# A minibinder on the helix and loop of a DUF3703 protein

An arginine sits near the start of a helix in the target, a DUF3703 domain-containing protein from Rhodoferax sp. Beyond it, that helix presents small residues and then leucines, beside a loop bearing serines and a phenylalanine. A 63-residue minibinder lies along this site. All structures and binding outcomes here come from computation, not measurement.

Target sequence: MTDADRRHIVAWLLKRIDATDGAPQTRWRHLQAAHIAGQPLLAVHATVHLHMLRQAWRDRDPREVAGQLLRLALVPLGHATGRLPIGNSGRSDVSAFSAMAVRPDLAMLLSQAARQAAWPATRQQRGP

Starting binder: MPPFTPETLARLFLAHAARDLSEFYFPGMTEAEIREKARRDPVPAFVYRLKKGNERLRRLLAA

Predicted structure:
């Protein structure tokens, strides 16, 4: 998966949150999938946590707000040390440094986002 | 449900930090190894004290 693929997947997931009046559960599933896909890219990783912080504030969830503030502070440490655990959801109820199996519903959502990113890429694959 | 106040946010931030920084500084380490590392360096020493304080608080709140 290329860096461009990751940016497209995250952009699609975040745009879908803005376009829907979905329940907080649906918004958090998209945010978690975005964290999994975007974690290796510093700017994208930080952006996802800013969206998570905003959602935690809208939810009036002080545990999640505090956790997202910590996650933002730890982003530079994770990237500087290479401690970016595969499959981490980005939620405050898990350690920032724990590798995780990707939940099946998140894996399905990631597959859907990847397919949507590939639709415009069909035109790009034809090239000049 | 904790109240949405600056004091509660600070406490929850430190609890998250205790968990996450402990995994960062003390991954897979025995208690003896942690104490030795904490004895040598002030940042691990602070993280260790934060870890132990958070564990005591969690036990009190679970009772």
């Amino acid at each position: 998966m290329t860096d461009a693929d990751r940016r497209h997947i995250v952009a699609w997931l975040l745009k879908r949150i803005d376009a829907t009046d979905g329940a907080p559960q649906t918004r958090w599933r998209h945010l978690q999938a975005a964290h999994i896909a975007g974690q290796p890219l510093l700017a994208v990783h930080a952006t996802v946590h800013l969206h998570m912080l905003r959602q935690a504030w809208r939810d009036r969830d002080p545990r999640e707000v505090a956790g997202q503030l910590l996650r933002l502070a730890l982003v530079p440490l994770g990237h500087a040390t290479g401690r970016l655990p595969i499959g981490n959801s980005g939620r405050s109820d898990v350690s920032a440094f724990s590798a995780m199996a990707v939940r099946p519903d998140l894996a399905m959502l990631l597959s859907q986002a990847a397919r949507q990113a590939a639709w415009p890429a069909t035109r790009q694959q034809r090239g000049p | 449900m904790p109240p949405f106040t600056p004091e509660t946010l600070a406490r929850l931030f430190l609890a998250h930090a205790a968990r996450d920084l402990s995994e960062f500084y003390f991954p897979g380490m025995t208690e003896a190894e942690i104490r030795e590392k904490a004895r040598r360096d002030p940042v691990p020493a602070f993280v260790y004290r934060l870890k132990k304080g958070n564990e005591r608080l969690r036990r009190l709140l679970a009772a």

Each mutant is built from the best design so far, called the reference, and compared with it.

## The binder's first helix and the loop before it

Set against the starting design, F4Y+L9T+F24N is predicted to bind less well. Originally, binder Phe4 and Leu9 share the target's Pro62 and Val65, while binder Phe24 rests on target Leu77, Thr81, Arg83 and Phe97. Every swap adds polarity to a nonpolar contact, which may explain the loss, but the mutant has no reliable pose to inspect.

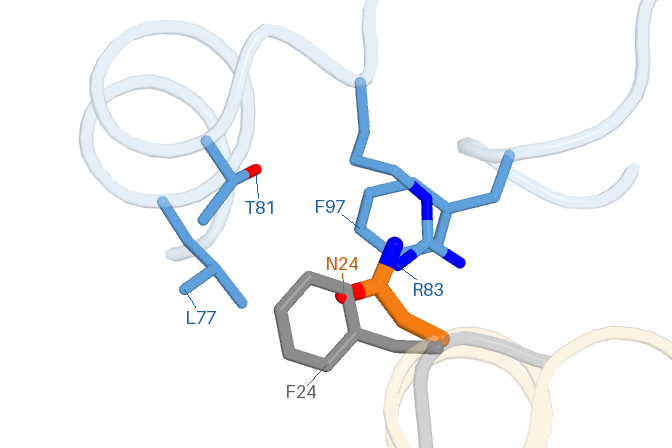
F24N overlaid on the earlier pose near Leu77, Thr81, Arg83 and Phe97, with the old side chain gray, the new one orange and target residues blue. Throughout, dashed lines are the polar contacts of just the one model drawn; the discussion ignores those that don't recur across predictions.

After A15R+H16F+P44K, predicted affinity is higher, and this mutant becomes the reference. Binder Phe16 keeps the histidine's packing on target Ala66, Gly67 and Ser92, loses Leu70, and lies against Arg63 instead of hydrogen bonding to its backbone. A nonpolar ring may suit the shallow surface left by alanine and glycine. Binder Arg15 brings a like charge near Arg63 and Lys44 makes no lasting contact, so Phe16 is a plausible but unproven source of the gain.

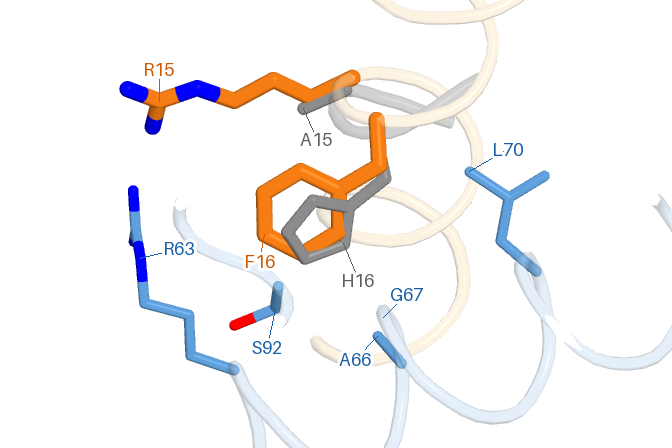
H16F and A15R near target Arg63, Ala66, Gly67, Leu70 and Ser92.

Honestly, the R15A+F16P+S22N mutant looks like a long step backward in the predictions, with no dependable pose. Binder Ala15 removes the like charge, and position 22 had no steady hold on the target. Suspicion falls on binder Pro16, which removes the ring from target Gly67 and lacks the backbone NH that a helix needs.

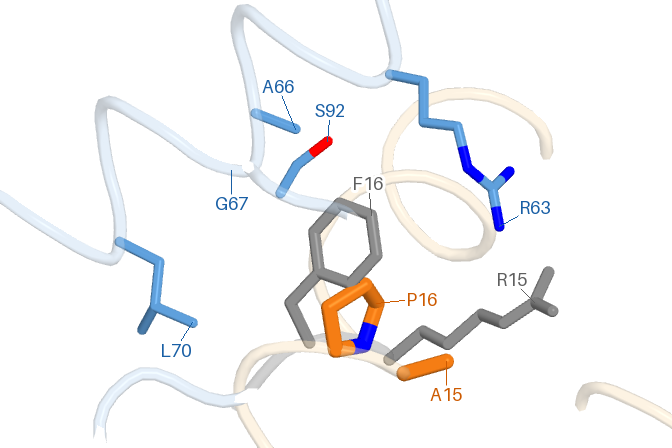
F16P and R15A overlaid on the earlier pose near target Arg63, Ala66, Gly67, Leu70 and Ser92.

## The target's serine loop and the neighbouring leucines

L12Y+R19H+D20P is predicted to fall far below the reference and cannot be placed with confidence. In the reference, binder Leu12 touches target Pro62 and Arg63, and binder Arg19 hydrogen bonds to the backbone of target Ser92 and Val94. Binder Asp20 bonds to target Ser95 and the Ala96 backbone. Histidine has less reach than arginine, and proline both removes the carboxylate and strains the helix, so the grip on this loop probably suffers.

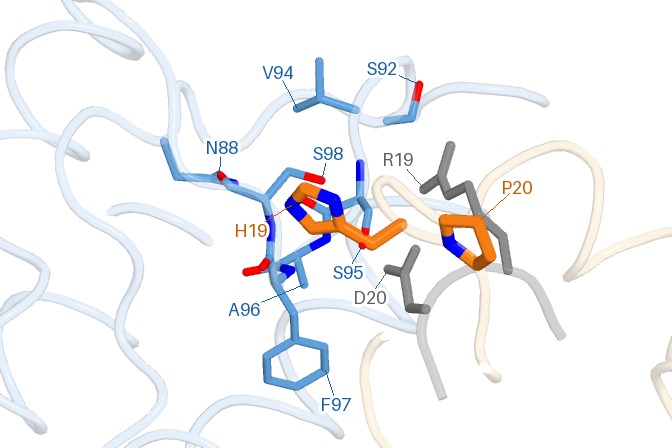
D20P and R19H overlaid on the earlier pose beside the target loop, including Ser92, Val94, Ser95 and Ala96.

With F16L+E23D+F24W, computed affinity drops steeply and no clear pose emerges. Binder Glu23 had been hydrogen bonding to target Ser95 and Ser98, which the shorter aspartate may not reach. Leucine replaces the flat ring at binder position 16, and tryptophan may crowd the space Phe24 filled beside target Leu77 and Phe97. Any of these could contribute.

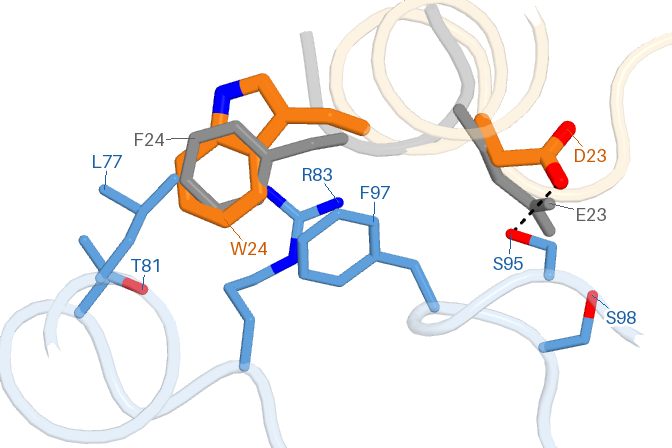
F24W and E23D near target Leu77, Thr81, Arg83, Ser95, Phe97 and Ser98.

The F13V+F16A mutant also looks like a major setback in the modelling, and its placement is uncertain. Binder Phe13 had covered target Leu69 and Leu70, with Phe16 over Ala66 and Gly67. Shrinking both rings presumably leaves much of the target helix uncovered.

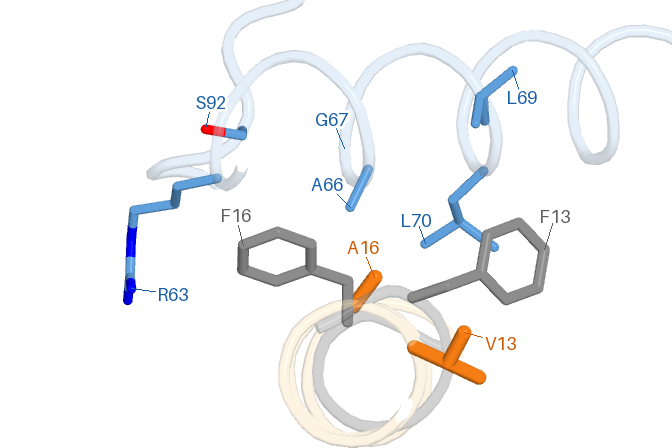
F16A and F13V overlaid on the earlier pose near target Ala66, Gly67, Leu69 and Leu70.

Compared with the reference, L9F+F16L+D20E is expected to bind far more weakly, again without a trustworthy pose. Glutamate keeps the charge of binder Asp20, but its extra carbon may misplace the carboxylate beside target Ser95 and Ala96. The mutant also loses the ring at position 16 and adds bulk at position 9, against target Pro62 and Val65, so length alone cannot be blamed.

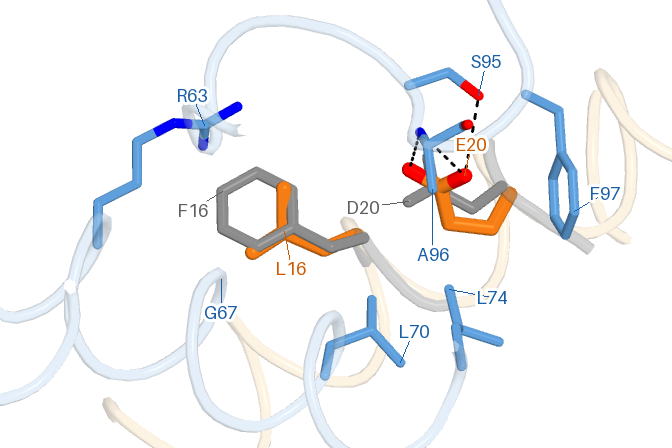
D20E and F16L near target Arg63, Gly67, Leu70, Leu74, Ser95, Ala96 and Phe97.

After R19F+D20M+L21H, predicted affinity is much lower and the binding position is unresolved. Binder Leu21 only grazed target Leu74 and Leu77. The likelier problem is that phenylalanine and methionine cannot replace the hydrogen bonds of binder Arg19 and Asp20. Covering a loop's polar groups without offering them partners is generally costly.

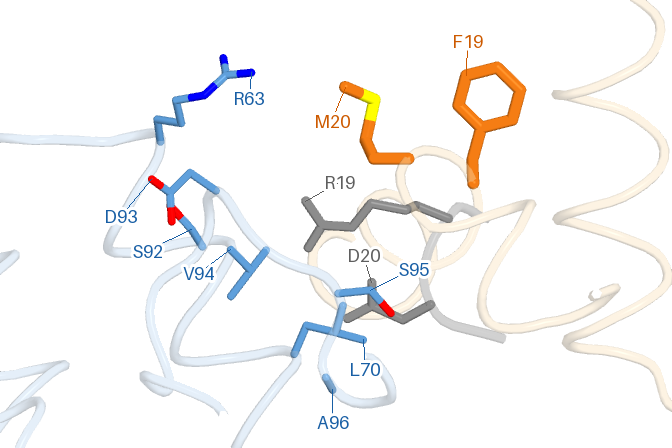
D20M and R19F overlaid on the earlier pose near target Ser92, Asp93, Val94, Ser95 and Ala96.

## The periphery and the nonpolar face

The S22T+Y25F+A45G mutant looks like a predicted improvement and is the new reference. None of these binder positions contacts the target steadily, before or after, and the contacts do not explain the gain. Binder Glu23 even loses its hydrogen bonds to target Ser95 and Ser98, which suggests they are dispensable.

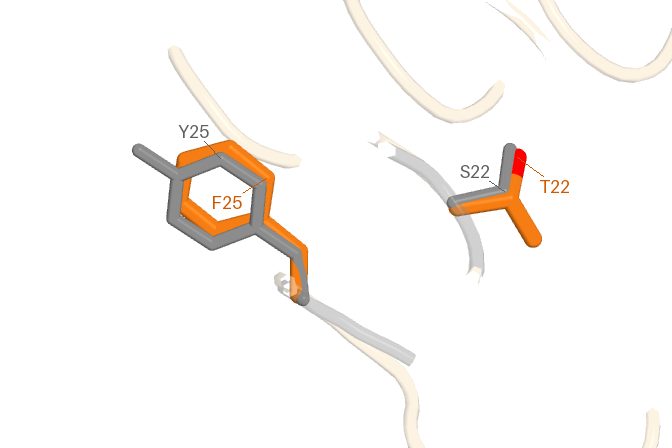
S22T and Y25F, with no target residue close enough to be drawn.

L9W+F16L is predicted to underperform the reference badly and yields no convincing pose. Tryptophan may be too large where binder Leu9 met target Pro62 and Val65, and leucine may cover Gly67 less well than Phe16 did. Every mutant so far with Leu16 has fared very poorly, though always with other swaps alongside.

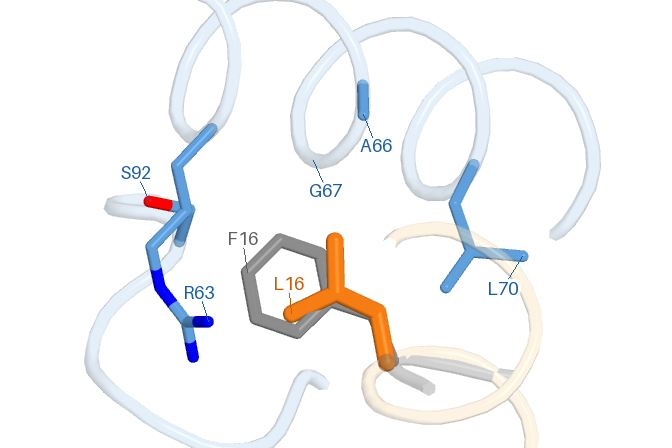
F16L near target Arg63, Ala66, Gly67, Leu70 and Ser92.

Following P2I+F4Y+F13L, modelled affinity is far lower. Binder Ile2 still touches target Pro62, and Tyr4 keeps the old ring's contacts with target Trp57, Arg60, Pro62 and Val65. Binder Leu13, however, leaves target Leu69 and Leu70 and touches only Ala66, while binder Leu9 loses Val65. Lost coverage of the leucines is the most visible explanation, although a cost from the tyrosine hydroxyl remains possible.

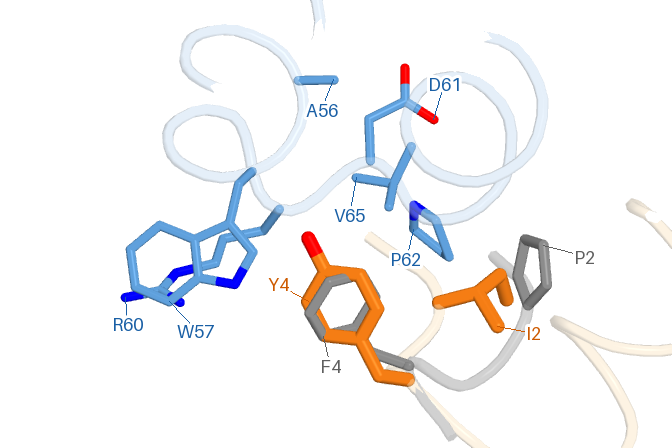
F4Y and P2I near target Trp57, Arg60, Asp61, Pro62 and Val65.

Frankly, F13S+D20Q+F24L looks like a large step back in predicted binding, with no settled pose. Binder Ser13 is small and polar for a site on target Leu69 and Leu70. Gln20 is longer than aspartate and uncharged, and Leu24 offers no ring to target Phe97. Separate parts of the interface change together, so the blame cannot be divided.

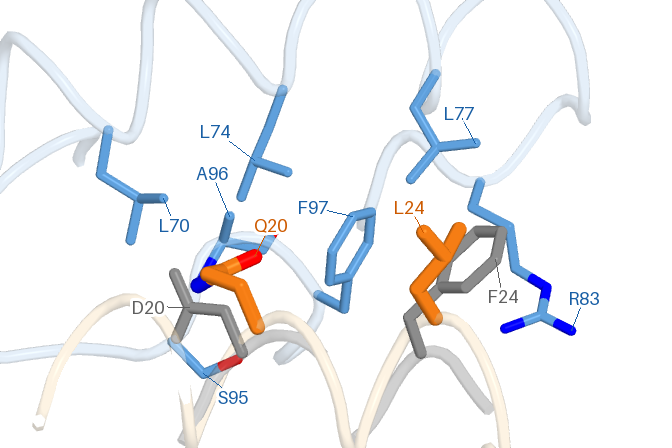
D20Q and F24L overlaid on the earlier pose near target Leu70, Leu74, Leu77, Arg83, Ser95, Ala96 and Phe97.

Against the reference, F13W+E23R is predicted to bind less well. Binder Trp13 keeps target Leu69 and Leu70 and adds Ala66, while binder Arg23 stays on target Phe97 and gains a hydrogen bond to Ser98. These contacts do not account for the decline. A bulkier ring or a reversed charge can carry costs even while touching more of the target.

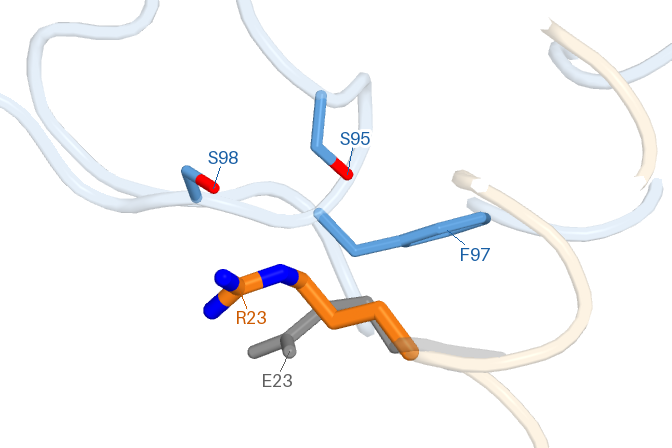
E23R near target Ser95, Phe97 and Ser98.

After L50F+N54V+R58E, expected affinity rises, and these swaps are carried forward. All lie in the binder's third helix, without steady target contact. Elsewhere, binder Phe4 gains target Asp61 and binder Arg19 packs against target Val94. The swaps may alter how the binder supports its first helix, but that is only an inference.

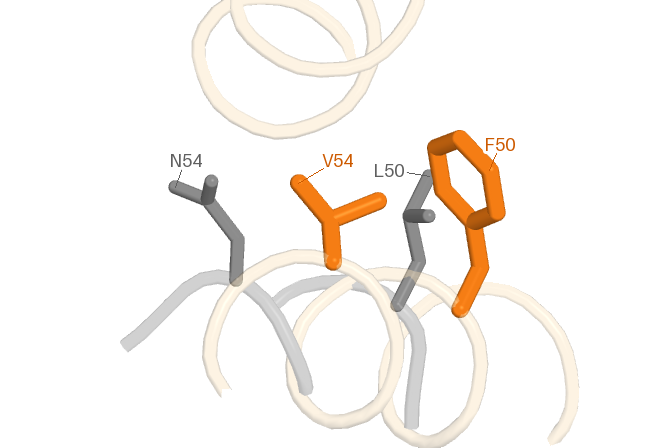
L50F and N54V, with no target residue near enough to be drawn.

## Around target Pro62 and Arg63

The F4I+L12T+F24L mutant looks like a sharp decline in the predictions. Binder Ile4 loses target Asp61 and Val65, Thr12 trades target Pro62 for Ala66, and Leu24 loses target Thr81. Small gains elsewhere, such as binder Thr8 on Pro62, do not compensate. Smaller side chains appear to fill the two ends of the site less well.

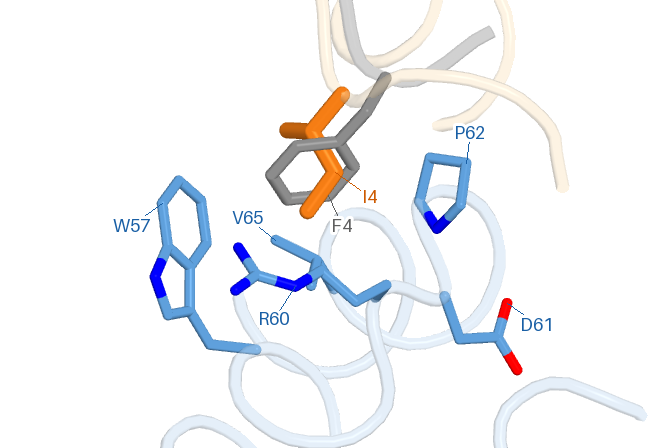
F4I near target Trp57, Arg60, Asp61, Pro62 and Val65.

L12F+F16Y is predicted to outperform the reference and replaces it. Binder Phe12 keeps target Arg63 but gives up Pro62, which binder Thr8 now touches. Binder Tyr16 keeps target Arg63, Gly67 and Ser92 and loses Ala66, with no hydrogen bond seen for its hydroxyl. Binder Arg15 also no longer sits close to Arg63. Aromatic rings pack well against arginine, so this pair and the eased repulsion may both help, though neither swap is tested alone.

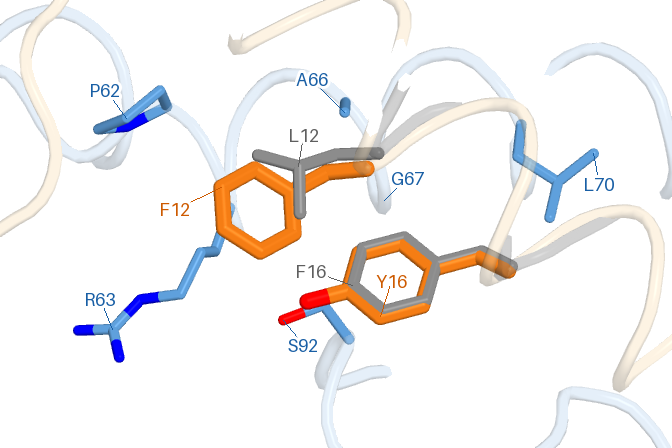
F16Y and L12F near target Pro62, Arg63, Ala66, Gly67, Leu70 and Ser92.

With F12V+Y16R+F46R, predicted affinity is lower. Binder Val12 touches target Arg63 and Ala66. Binder Arg16 leaves Gly67, packs on target Ser92 and Asp93, and hydrogen bonds to Ser92 and the Arg63 backbone. The new bonds apparently do not make up for losing both rings. Binder Arg46 makes no steady target contact, but replacing a phenylalanine there could also disturb the binder's fold.

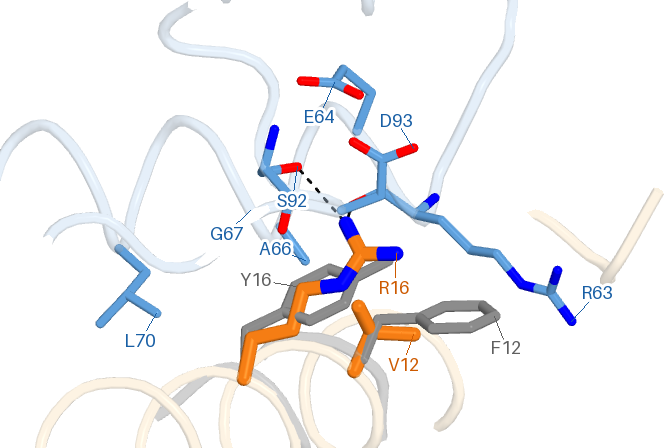
Y16R and F12V near target Arg63, Ala66, Gly67, Leu70, Ser92 and Asp93.

## The whole interface

The best design is the L12F+F16Y mutant, which inherits A15R+P44K, S22T+Y25F+A45G and L50F+N54V+R58E. It is predicted to bind far better than the starting design, and its modelled interface is confident.

Final binder: MPPFTPETLARFFLRYAARDLTEFFFPGMTEAEIREKARRDPVKGFVYRFKKGVERLERLLAA

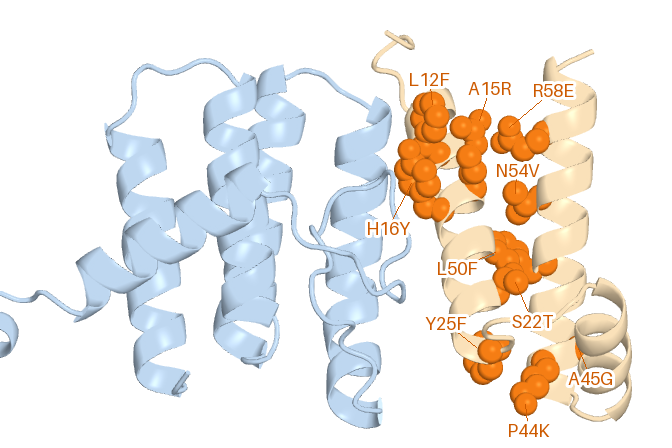
The final complex, with the target pale blue, the binder pale orange and side chains that differ from the start as orange spheres.

The predictions favor a largely aromatic face along the target helix. Binder Phe4 and Leu9 cover the patch around target Pro62 and Val65, Phe13 covers target Leu69 and Leu70, and Phe24 fills the far end among target Leu77, Thr81, Arg83 and Phe97. Beside target Arg63, the favored pair is binder Phe12 and Tyr16, with the ring at 16 lying over target Gly67.

At the target loop, the predictions favor polar partners: binder Arg19 for the Ser92 and Val94 backbone, and the short Asp20 for Ser95 and Ala96. Binder Glu23 rests on target Phe97 and seems not to need its serine hydrogen bonds. Positions away from the target are also worth varying.

They disfavor proline within the binding helix, small or polar replacements for its rings, nonpolar residues at 19 and 20, and extra bulk at 9 or tryptophan at 13 or 24. Because every mutant combines swaps, these preferences are inferred from groups, and they are strongest where several mutants agree, as at binder positions 13, 16, 20 and 24.